Design review: a minibinder against ribosome-binding factor A

The target is ribosome-binding factor A from a Clostridiales bacterium, possibly one domain of it.

Target sequence: MNTNRMARIDSEIQTALSNTLTYDMNSKELEGVMVSVISCHTSKDLKHCRVLISIFPETDKEKKFFAIKNAIPFLRKELARKVNLRVVPELTFEIDDSAAYGANIDRIIASLHKGDKNG

Starting binder, the first reference: SERELERAFFGHLARHFAHQGLLELLKRLIEILESGKSAEEVFEKFREALEELKEEGVKLDHQFVDVDKLRKIYNIQKEKYEEELKKKEEEQQ

This is the structural model for those sequences.
């Protein structure tokens, strides 16, 4: 279908999952854990959605990741409630372990600080 | 140490805002952190900054813009850190 429509669907799913993961989680393993939803990619038939996340703190990351995967039925239920989709996609979560993520962002933070002082 | 925990938590929050392109939120958070105040003072000043941004028309529907939720997450991480310190002290006895 239309590429702009798919991008809108991805954006709506990302917003709903972000809200659910931030406010509505009830898992002990995720208490005190920040789960950032980096991106969503939904297949054109709307049956599958790949969700890229980061987990903080990274201690016991595998245990936290399993807790997120165990919550998929709940996350799909909340997605159905929050987004008007004809089909609720199956969710596949992937962790972003990219070291470049942290390095680029630290550089951006440094440039904002330097810009304020303008030497 | 507790100081390292604060730095890690707010550093991650700043990196999240930077990655999502939320530069106005990022700038306000960095300015607050430069003041060198306690985590509680940072949360309260960040709440004030968010209200100011809301009045300026900045859309605040992103992750981690609810200060009460952020404080709750931070306090849970702090409690776990303190429990780990107690455990290490007991193991050294």
């Amino acid at each position: 279908m239309n590429t702009n429509r798919m991008a809108r669907i991805d954006s709506e799913i990302q917003t709903a999952l972000s809200n659910t993961l931030t406010y509505d989680m009830n898992s002990k393993e995720l208490e005190g854990v920040m789960v950032s939803v980096i991106s969503c990619h939904t297949s054109k038939d709307l049956k599958h959605c790949r969700v890229l996340i980061s987990i903080f703190p990274e201690t016991d990351k595998e245990k936290k990741f399993f807790a997120i995967k165990n919550a998929i039925p709940f996350l799909r239920k909340e997605l159905a409630r929050k987004v008007n989709l004809r089909v609720v996609p199956e969710l596949t979560f992937e962790i972003d372990d990219s070291a470049a993520y942290g390095a680029n962002i630290d550089r951006i933070i440094a440039s904002l600080h330097k810009g304020d002082k303008n030497g | 140490s507790e100081r390292e925990l604060e730095r890690a938590f707010f550093g991650h929050l700043a990196r999240h805002f930077a990655h999502q392109g939320l530069l106005e939120l990022l700038k306000r958070l960095i300015e607050i952190l430069e003041s060198g105040k306690s985590a509680e003072e940072v949360f309260e000043k960040f709440r004030e900054a968010l209200e100011e941004l809301k009045e300026e028309g900045v859309k605040l529907d992103h992750q981690f813009v609810d200060v009460d939720k952020l404080r709750k997450i931070y306090n849970i991480q702090k409690e776990k850190y303190e429990e780990e310190l107690k455990k290490k002290e007991e193991e050294q006895q």

Every structure and every verdict on binding below was computed; none comes from an experiment.

Against the target, the mutant with histidine 12 to glutamate and isoleucine 30 to phenylalanine was predicted to perform on par with the reference. His12, on the first helix, had rested on target Met34 and Phe56; Glu12 kept Phe56, added Pro57 and hydrogen-bonded to the backbone of target Glu58. On the second helix, Phe30 kept Ile109 and reached Leu112. The binder also shifted, and Phe9 lost Met34. Gains and losses may have offset each other. The reference stayed unchanged.

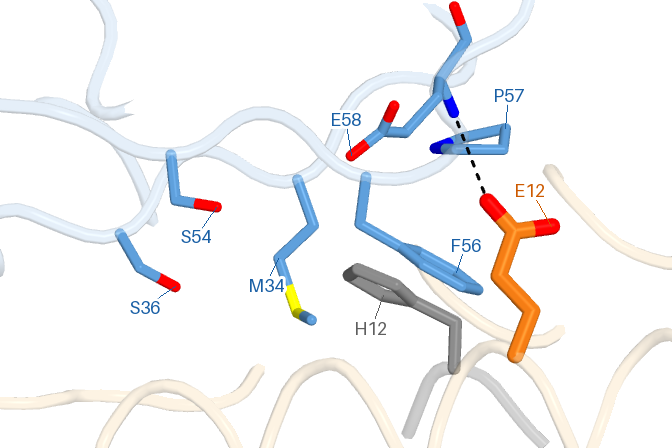
Histidine 12 to glutamate, with the old side chain in gray, the new one in orange and target residues Met34, Ser36, Ser54, Phe56, Pro57 and Glu58 in blue. Dashes in these pictures mark polar contacts in a single prediction; the text counts only contacts that most of the models share.

With glutamine 77 to serine, the binder may well bind the target just as before, by prediction. Gln77, on the fourth helix, had hydrogen-bonded to the backbone of target Gly32 and lain against Gly32 and Pro57. The shorter serine touched only Gly32. Nearby, Lys69 gained a hydrogen bond to the backbone of target Thr22, which perhaps compensated. The change was not kept.

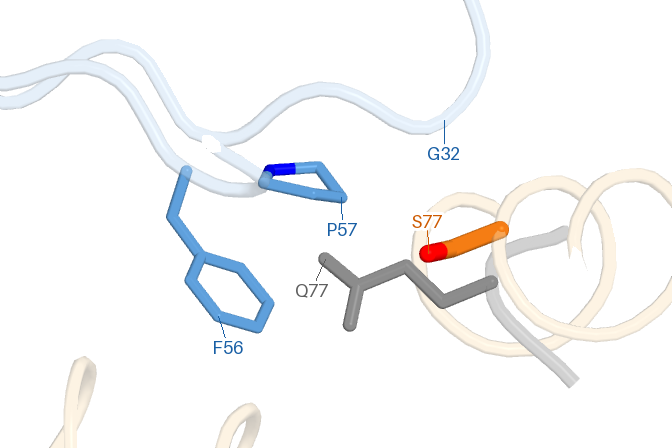
Glutamine 77 to serine beside target residues Gly32, Phe56 and Pro57.

Carrying phenylalanine 9 to valine and phenylalanine 64 to asparagine, the binder was predicted to attach to the target far less firmly. Phe9, on the first helix, exchanged target Met34 for Phe56 on becoming valine. Phe64, in the loop before the fourth helix, had covered target Thr22 and Met34; Asn64 was left with a hydrogen bond from its own backbone to target Asn19. Neighboring Gln63 also lost its hydrogen bond to Thr22. Less nonpolar surface over Met34 is a likely reason, but the two changes were not separated. Both were dropped.

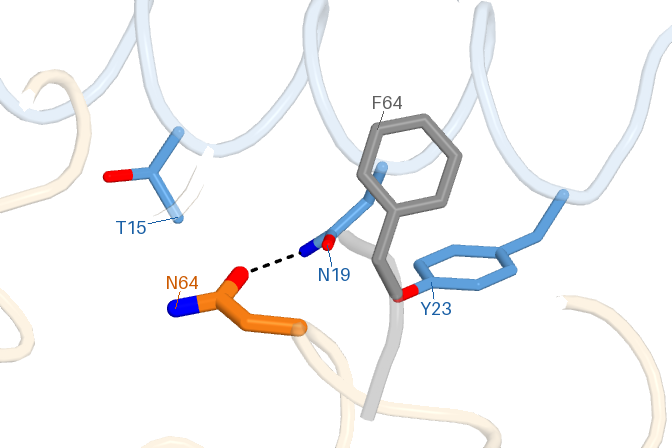
Phenylalanine 64 to asparagine near target residues Thr15, Asn19 and Tyr23, with the old binder laid onto the new pose.

Under glutamate 34 to isoleucine and isoleucine 76 to lysine, predicted affinity for the target held steady. Glu34, on the second helix, had only grazed target His113, and Ile34 made no lasting contact. On the fourth helix, Lys76 stayed against target Glu31 and Gly32, as Ile76 had, and added a salt bridge to Glu31. That opposite-charge pairing suits the spot, yet it brought no visible gain, perhaps because the old nonpolar contact was already adequate. The reference remained as it was.

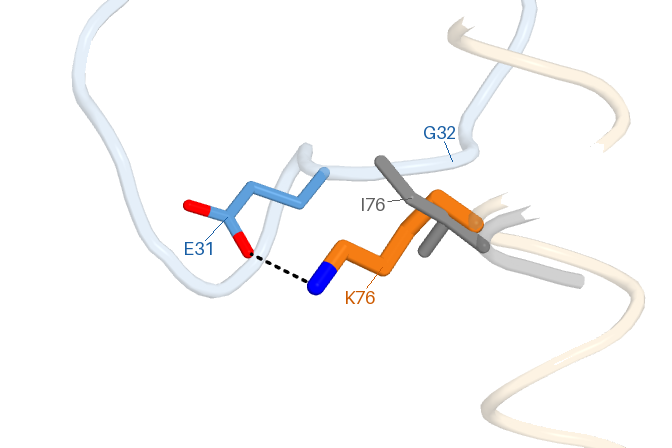
Isoleucine 76 to lysine beside target residues Glu31 and Gly32.

It seemed that glutamate 34 to glutamine and glutamine 77 to lysine, when placed in the reference, were strongly unfavorable to predicted binding. Gln34 settled against target His113, a modest gain. Lys77 gave up Gln77's hydrogen bond to the backbone of Gly32 and its contact there, lying instead against target Phe56 and Pro57. Ile73 also lost Met34. A positive charge beside nonpolar Phe56 and Pro57 may have been costly, though this pair alone could not assign blame. Neither change was kept.

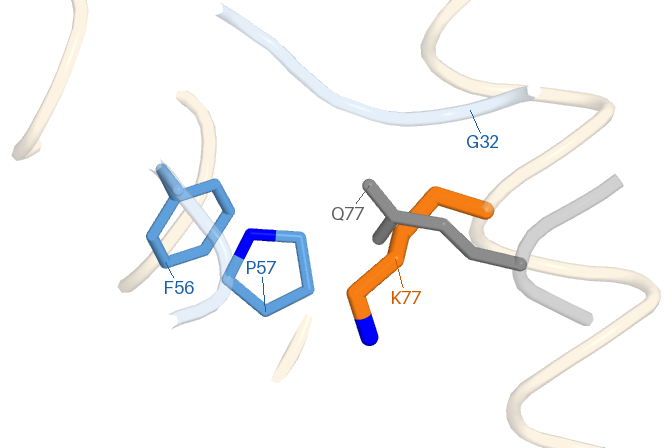
Glutamine 77 to lysine near target residues Gly32, Phe56 and Pro57.

Against the target, the mutant with phenylalanine 9 to threonine and glutamate 31 to glycine was predicted to perform worse than the reference. Thr9 lost target Met34 and touched Phe56, just as Val9 had. Residue 31, on the second helix, had no steady target contact before or after. The smaller, more polar threonine probably covered Met34 poorly, although a glycine within a helix can also add flexibility. The reference stood.

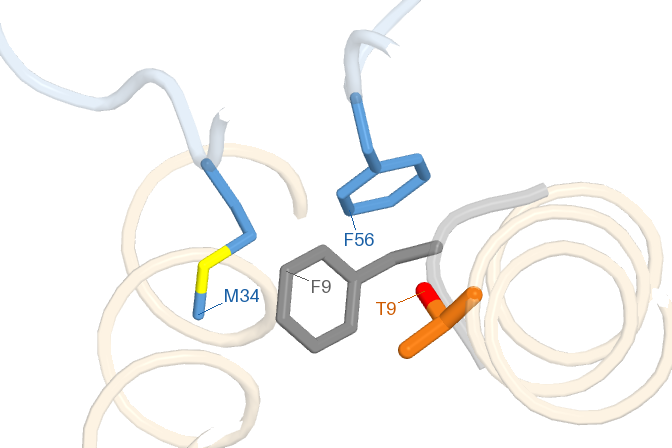
Phenylalanine 9 to threonine beside target residues Met34 and Phe56.

With alanine 8 to leucine and aspartate 66 to tryptophan, the binder may well bind the target much less avidly, by prediction. In the reference, Ala8 lightly brushed target Phe56 from the first helix, and Asp66, in the loop, lay against target Tyr23. The mutant's placement on the target was too uncertain for its new contacts to be read. Both side chains grew considerably, so crowding is possible, but the contacts cannot confirm it. Both were discarded.

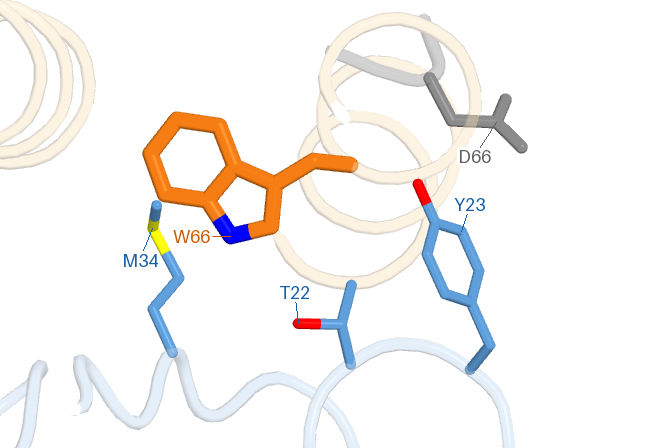
Aspartate 66 to tryptophan near target residues Thr22, Tyr23 and Met34, with the variant laid onto the earlier design's pose.

Carrying alanine 14 to proline and glutamate 31 to methionine, the binder was predicted to attach to the target with equal firmness. Neither original residue had a steady contact; Pro14, on the first helix, then grazed target Ile109, and Met31 grazed Asp116. The binder shifted: Leu13 and His16 gained Met34, while Gln63 lost Ser18 and its hydrogen bonds to Thr22 and the backbone of Val35. These exchanges may have balanced. The reference was retained.

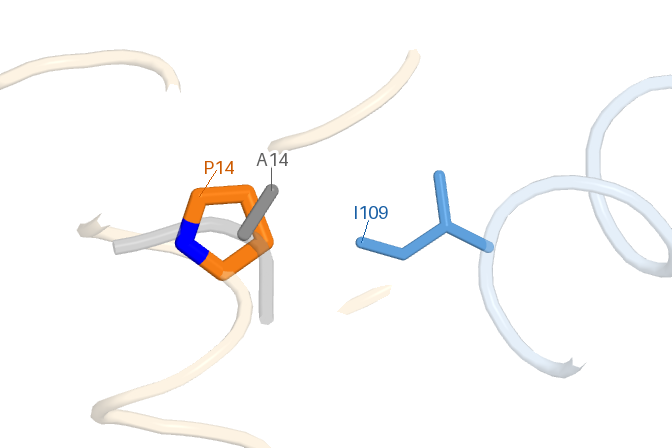
Alanine 14 to proline near target residue Ile109.

Under lysine 69 to histidine and isoleucine 73 to valine, predicted affinity for the target went up. Both sit on the fourth helix. His69 kept Lys69's contacts with target Thr22 and Tyr23 and added a hydrogen bond to the backbone of Thr22. The shorter Val73 kept Gly32 but released Met34. Asp66 also gained a hydrogen bond to Tyr23. The added polar contacts may explain the gain, but the changes were never tested apart. Both were carried into the new reference.

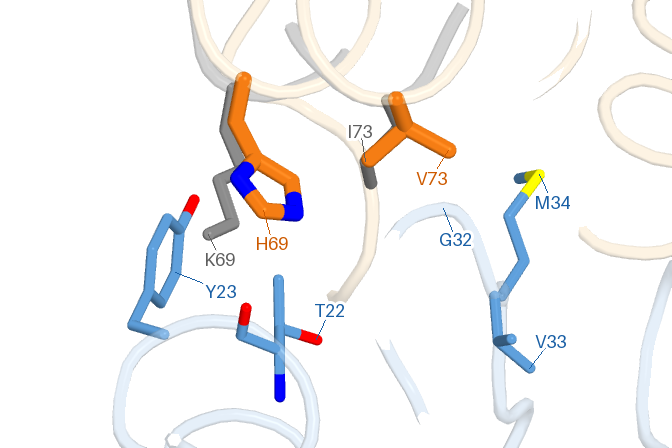
Lysine 69 to histidine and isoleucine 73 to valine, with target residues Thr22, Tyr23, Gly32, Val33 and Met34.

It seemed that arginine 15 to lysine and glutamate 34 to glutamine, when placed in the reference, were inconsequential for predicted binding. Arg15, on the first helix, had touched target Gly102; Lys15 kept the positive charge and lay against Tyr101 and Ile105. Glu34 lost its hydrogen bond to target His113, with Gln34 only skimming His113 and Asp116. The retained charge at 15 may have helped. Since Gln34 was tolerated here, Lys77 becomes the likelier culprit in the earlier, much weaker pair. The reference did not change.

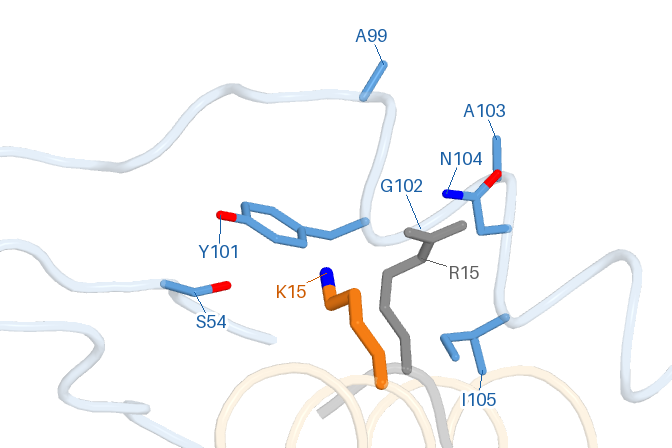
Arginine 15 to lysine near target residues Ser54, Ala99, Tyr101, Gly102, Ala103, Asn104 and Ile105.

Against the target, the mutant with histidine 12 to phenylalanine was predicted to perform better than the reference. His12 had met target Met34 and Phe56; Phe12 held both and spread onto Ser36, Ser54 and Ile55. This came despite the loss of Arg15's contact with Gly102 and His69's hydrogen bond to Thr22. As a lone change, it earns the credit: a large, nonpolar aromatic ring plausibly suits this largely nonpolar patch. Phe12 joined the reference.

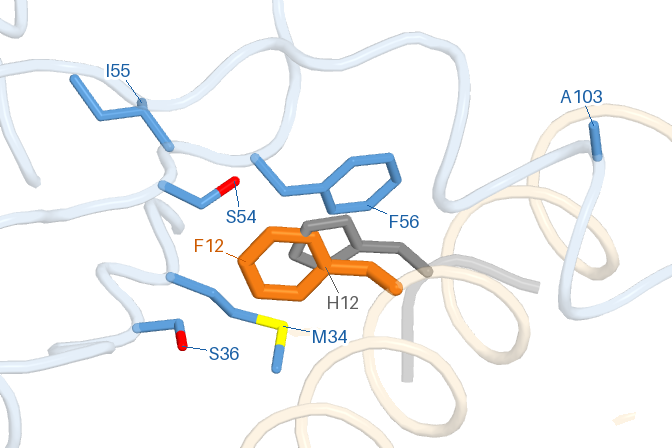
Histidine 12 to phenylalanine among target residues Met34, Ser36, Ser54, Ile55, Phe56 and Ala103.

With histidine 19 to arginine and glutamine 63 to proline, the binder may well bind the target just as before, by prediction. His19, on the first helix, had skimmed target Ile38, Asp96 and Tyr101; Arg19 formed a salt bridge with Asp96 and rested on Tyr101. In the loop, Pro63 lay against Ser18, Thr22 and Tyr23 but lost Gln63's hydrogen bonds to Thr22 and the backbones of Val35 and Val37. The new charge pairing may have offset that loss. Neither was adopted.

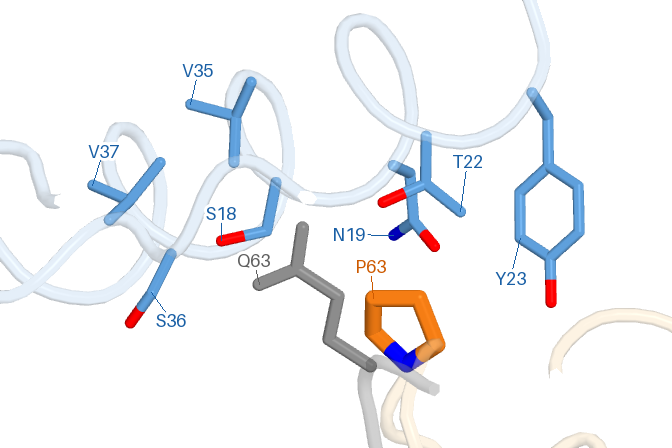
Glutamine 63 to proline near target residues Ser18, Asn19, Thr22, Tyr23, Val35, Ser36 and Val37.

Carrying phenylalanine 12 to asparagine and glutamine 77 to isoleucine, the binder was predicted to attach to the target less firmly. Asn12 retained only Phe56 from Phe12's broad contact. Ile77 kept Phe56 and Pro57 and touched Gly32, but lost the hydrogen bond to Gly32's backbone. The small, polar asparagine probably left the nonpolar patch undercovered, though Ile77 may have contributed. The reference was unchanged.

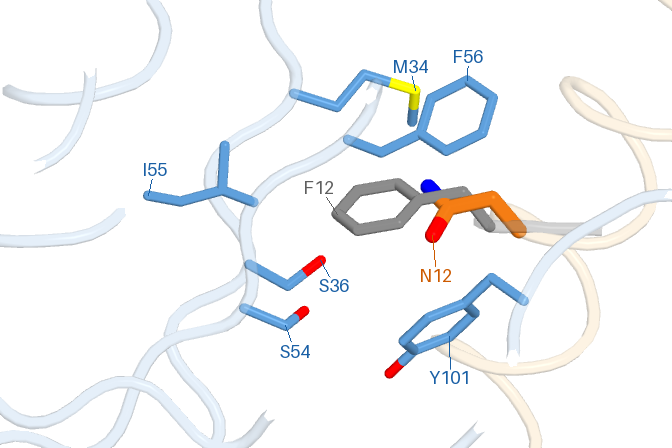
Phenylalanine 12 to asparagine near target residues Met34, Ser36, Ser54, Ile55, Phe56 and Tyr101.

Under isoleucine 30 to alanine and lysine 80 to leucine, predicted affinity for the target held steady. Ala30 only skimmed target Ile109, where Ile30 had rested. On the fourth helix, Leu80 lost Lys80's hydrogen bond to the backbone of target Glu31. Leu26 gained Leu112, and His69 regained its hydrogen bond to Thr22's backbone, which may have compensated. Neither change went forward.

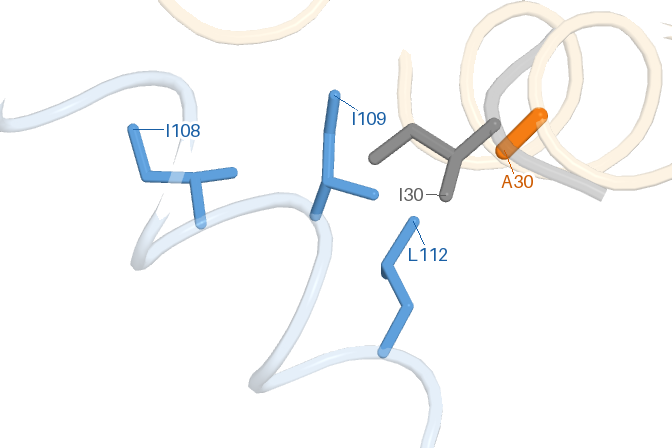
Isoleucine 30 to alanine near target residues Ile108, Ile109 and Leu112.

It seemed that alanine 8 to glycine and isoleucine 30 to valine, when placed in the reference, were inconsequential for predicted binding. Gly8 touched target Phe56 more lightly than Ala8, while Leu5 moved onto it. Val30 exchanged Ile109 for Leu112, another nonpolar neighbor, which may be why little changed. The reference stayed in place.

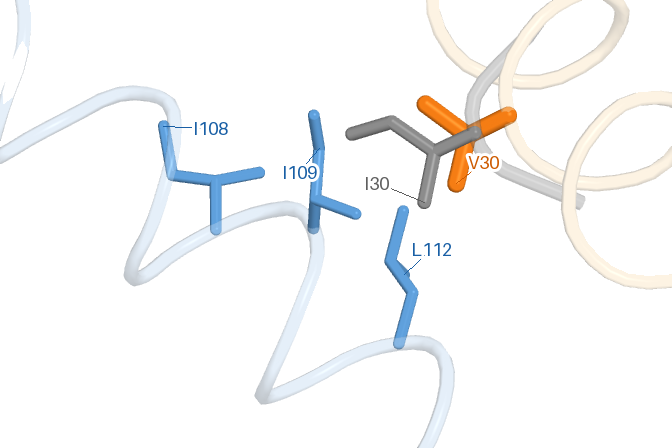
Isoleucine 30 to valine near target residues Ile108, Ile109 and Leu112.

Against the target, the mutant with histidine 19 to arginine and valine 73 to threonine was predicted to perform better than the reference. Arg19 again paired with target Asp96, while resting on Ile38 and Tyr101. Thr73 kept Gly32 but gave up Met34, and His69 regained its hydrogen bond to Thr22's backbone. Opposite charges at Arg19 and Asp96 offer a plausible reason, but Thr73's share is unknown. Both changes entered the reference.

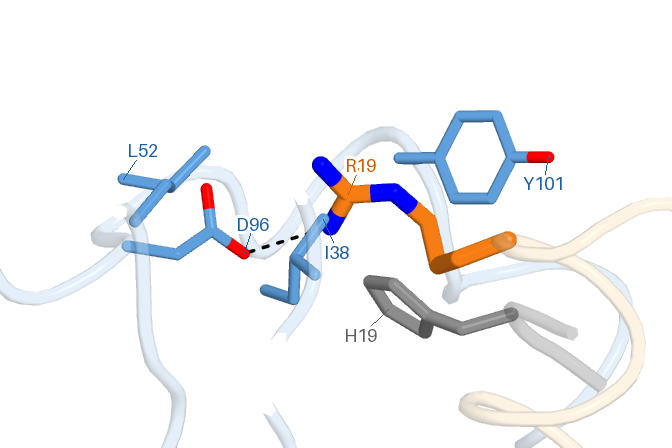
Histidine 19 to arginine near target residues Ile38, Leu52, Asp96 and Tyr101.

This last mutant was the best overall, predicted to bind far better than the starting design. It carries Phe12, Arg19, His69 and Thr73.

Final binder: SERELERAFFGFLARHFARQGLLELLKRLIEILESGKSAEEVFEKFREALEELKEEGVKLDHQFVDVDHLRKTYNIQKEKYEEELKKKEEEQQ

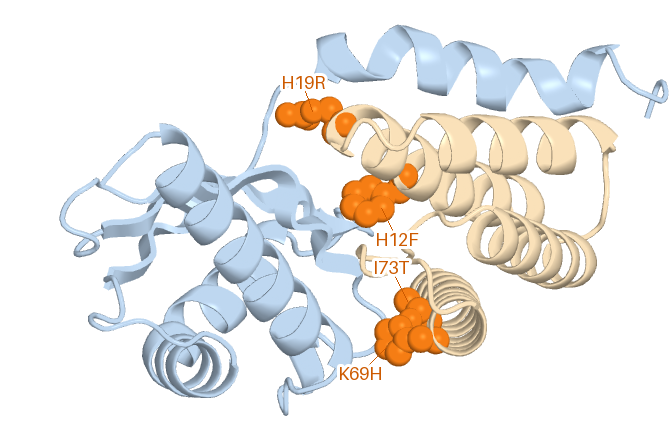
The whole final complex, with the target in pale blue, the binder in pale orange and the side chains that differ from the start as orange spheres.

For this target, the predictions favor a large aromatic at 12, spread over Met34, Ser36, Ser54, Ile55 and Phe56. Phenylalanine also looks worth keeping at 9 and 64, since mutants with smaller residues there fared worse, though always alongside another change. Arginine at 19 can pair with Asp96, and histidine at 69 can bond to Thr22's backbone; both arrived with changes at 73, where valine and then threonine were accepted, so credit remains shared. Gln63 makes useful-looking polar contacts, yet proline there was tolerated alongside Arg19. At 77, serine was tolerated, lysine is best avoided, and isoleucine remains doubtful. Position 30 is forgiving: phenylalanine, alanine and valine all left the prediction level. Avoid combining leucine at 8 with tryptophan at 66, and do not assume that one added salt bridge or hydrogen bond will improve binding.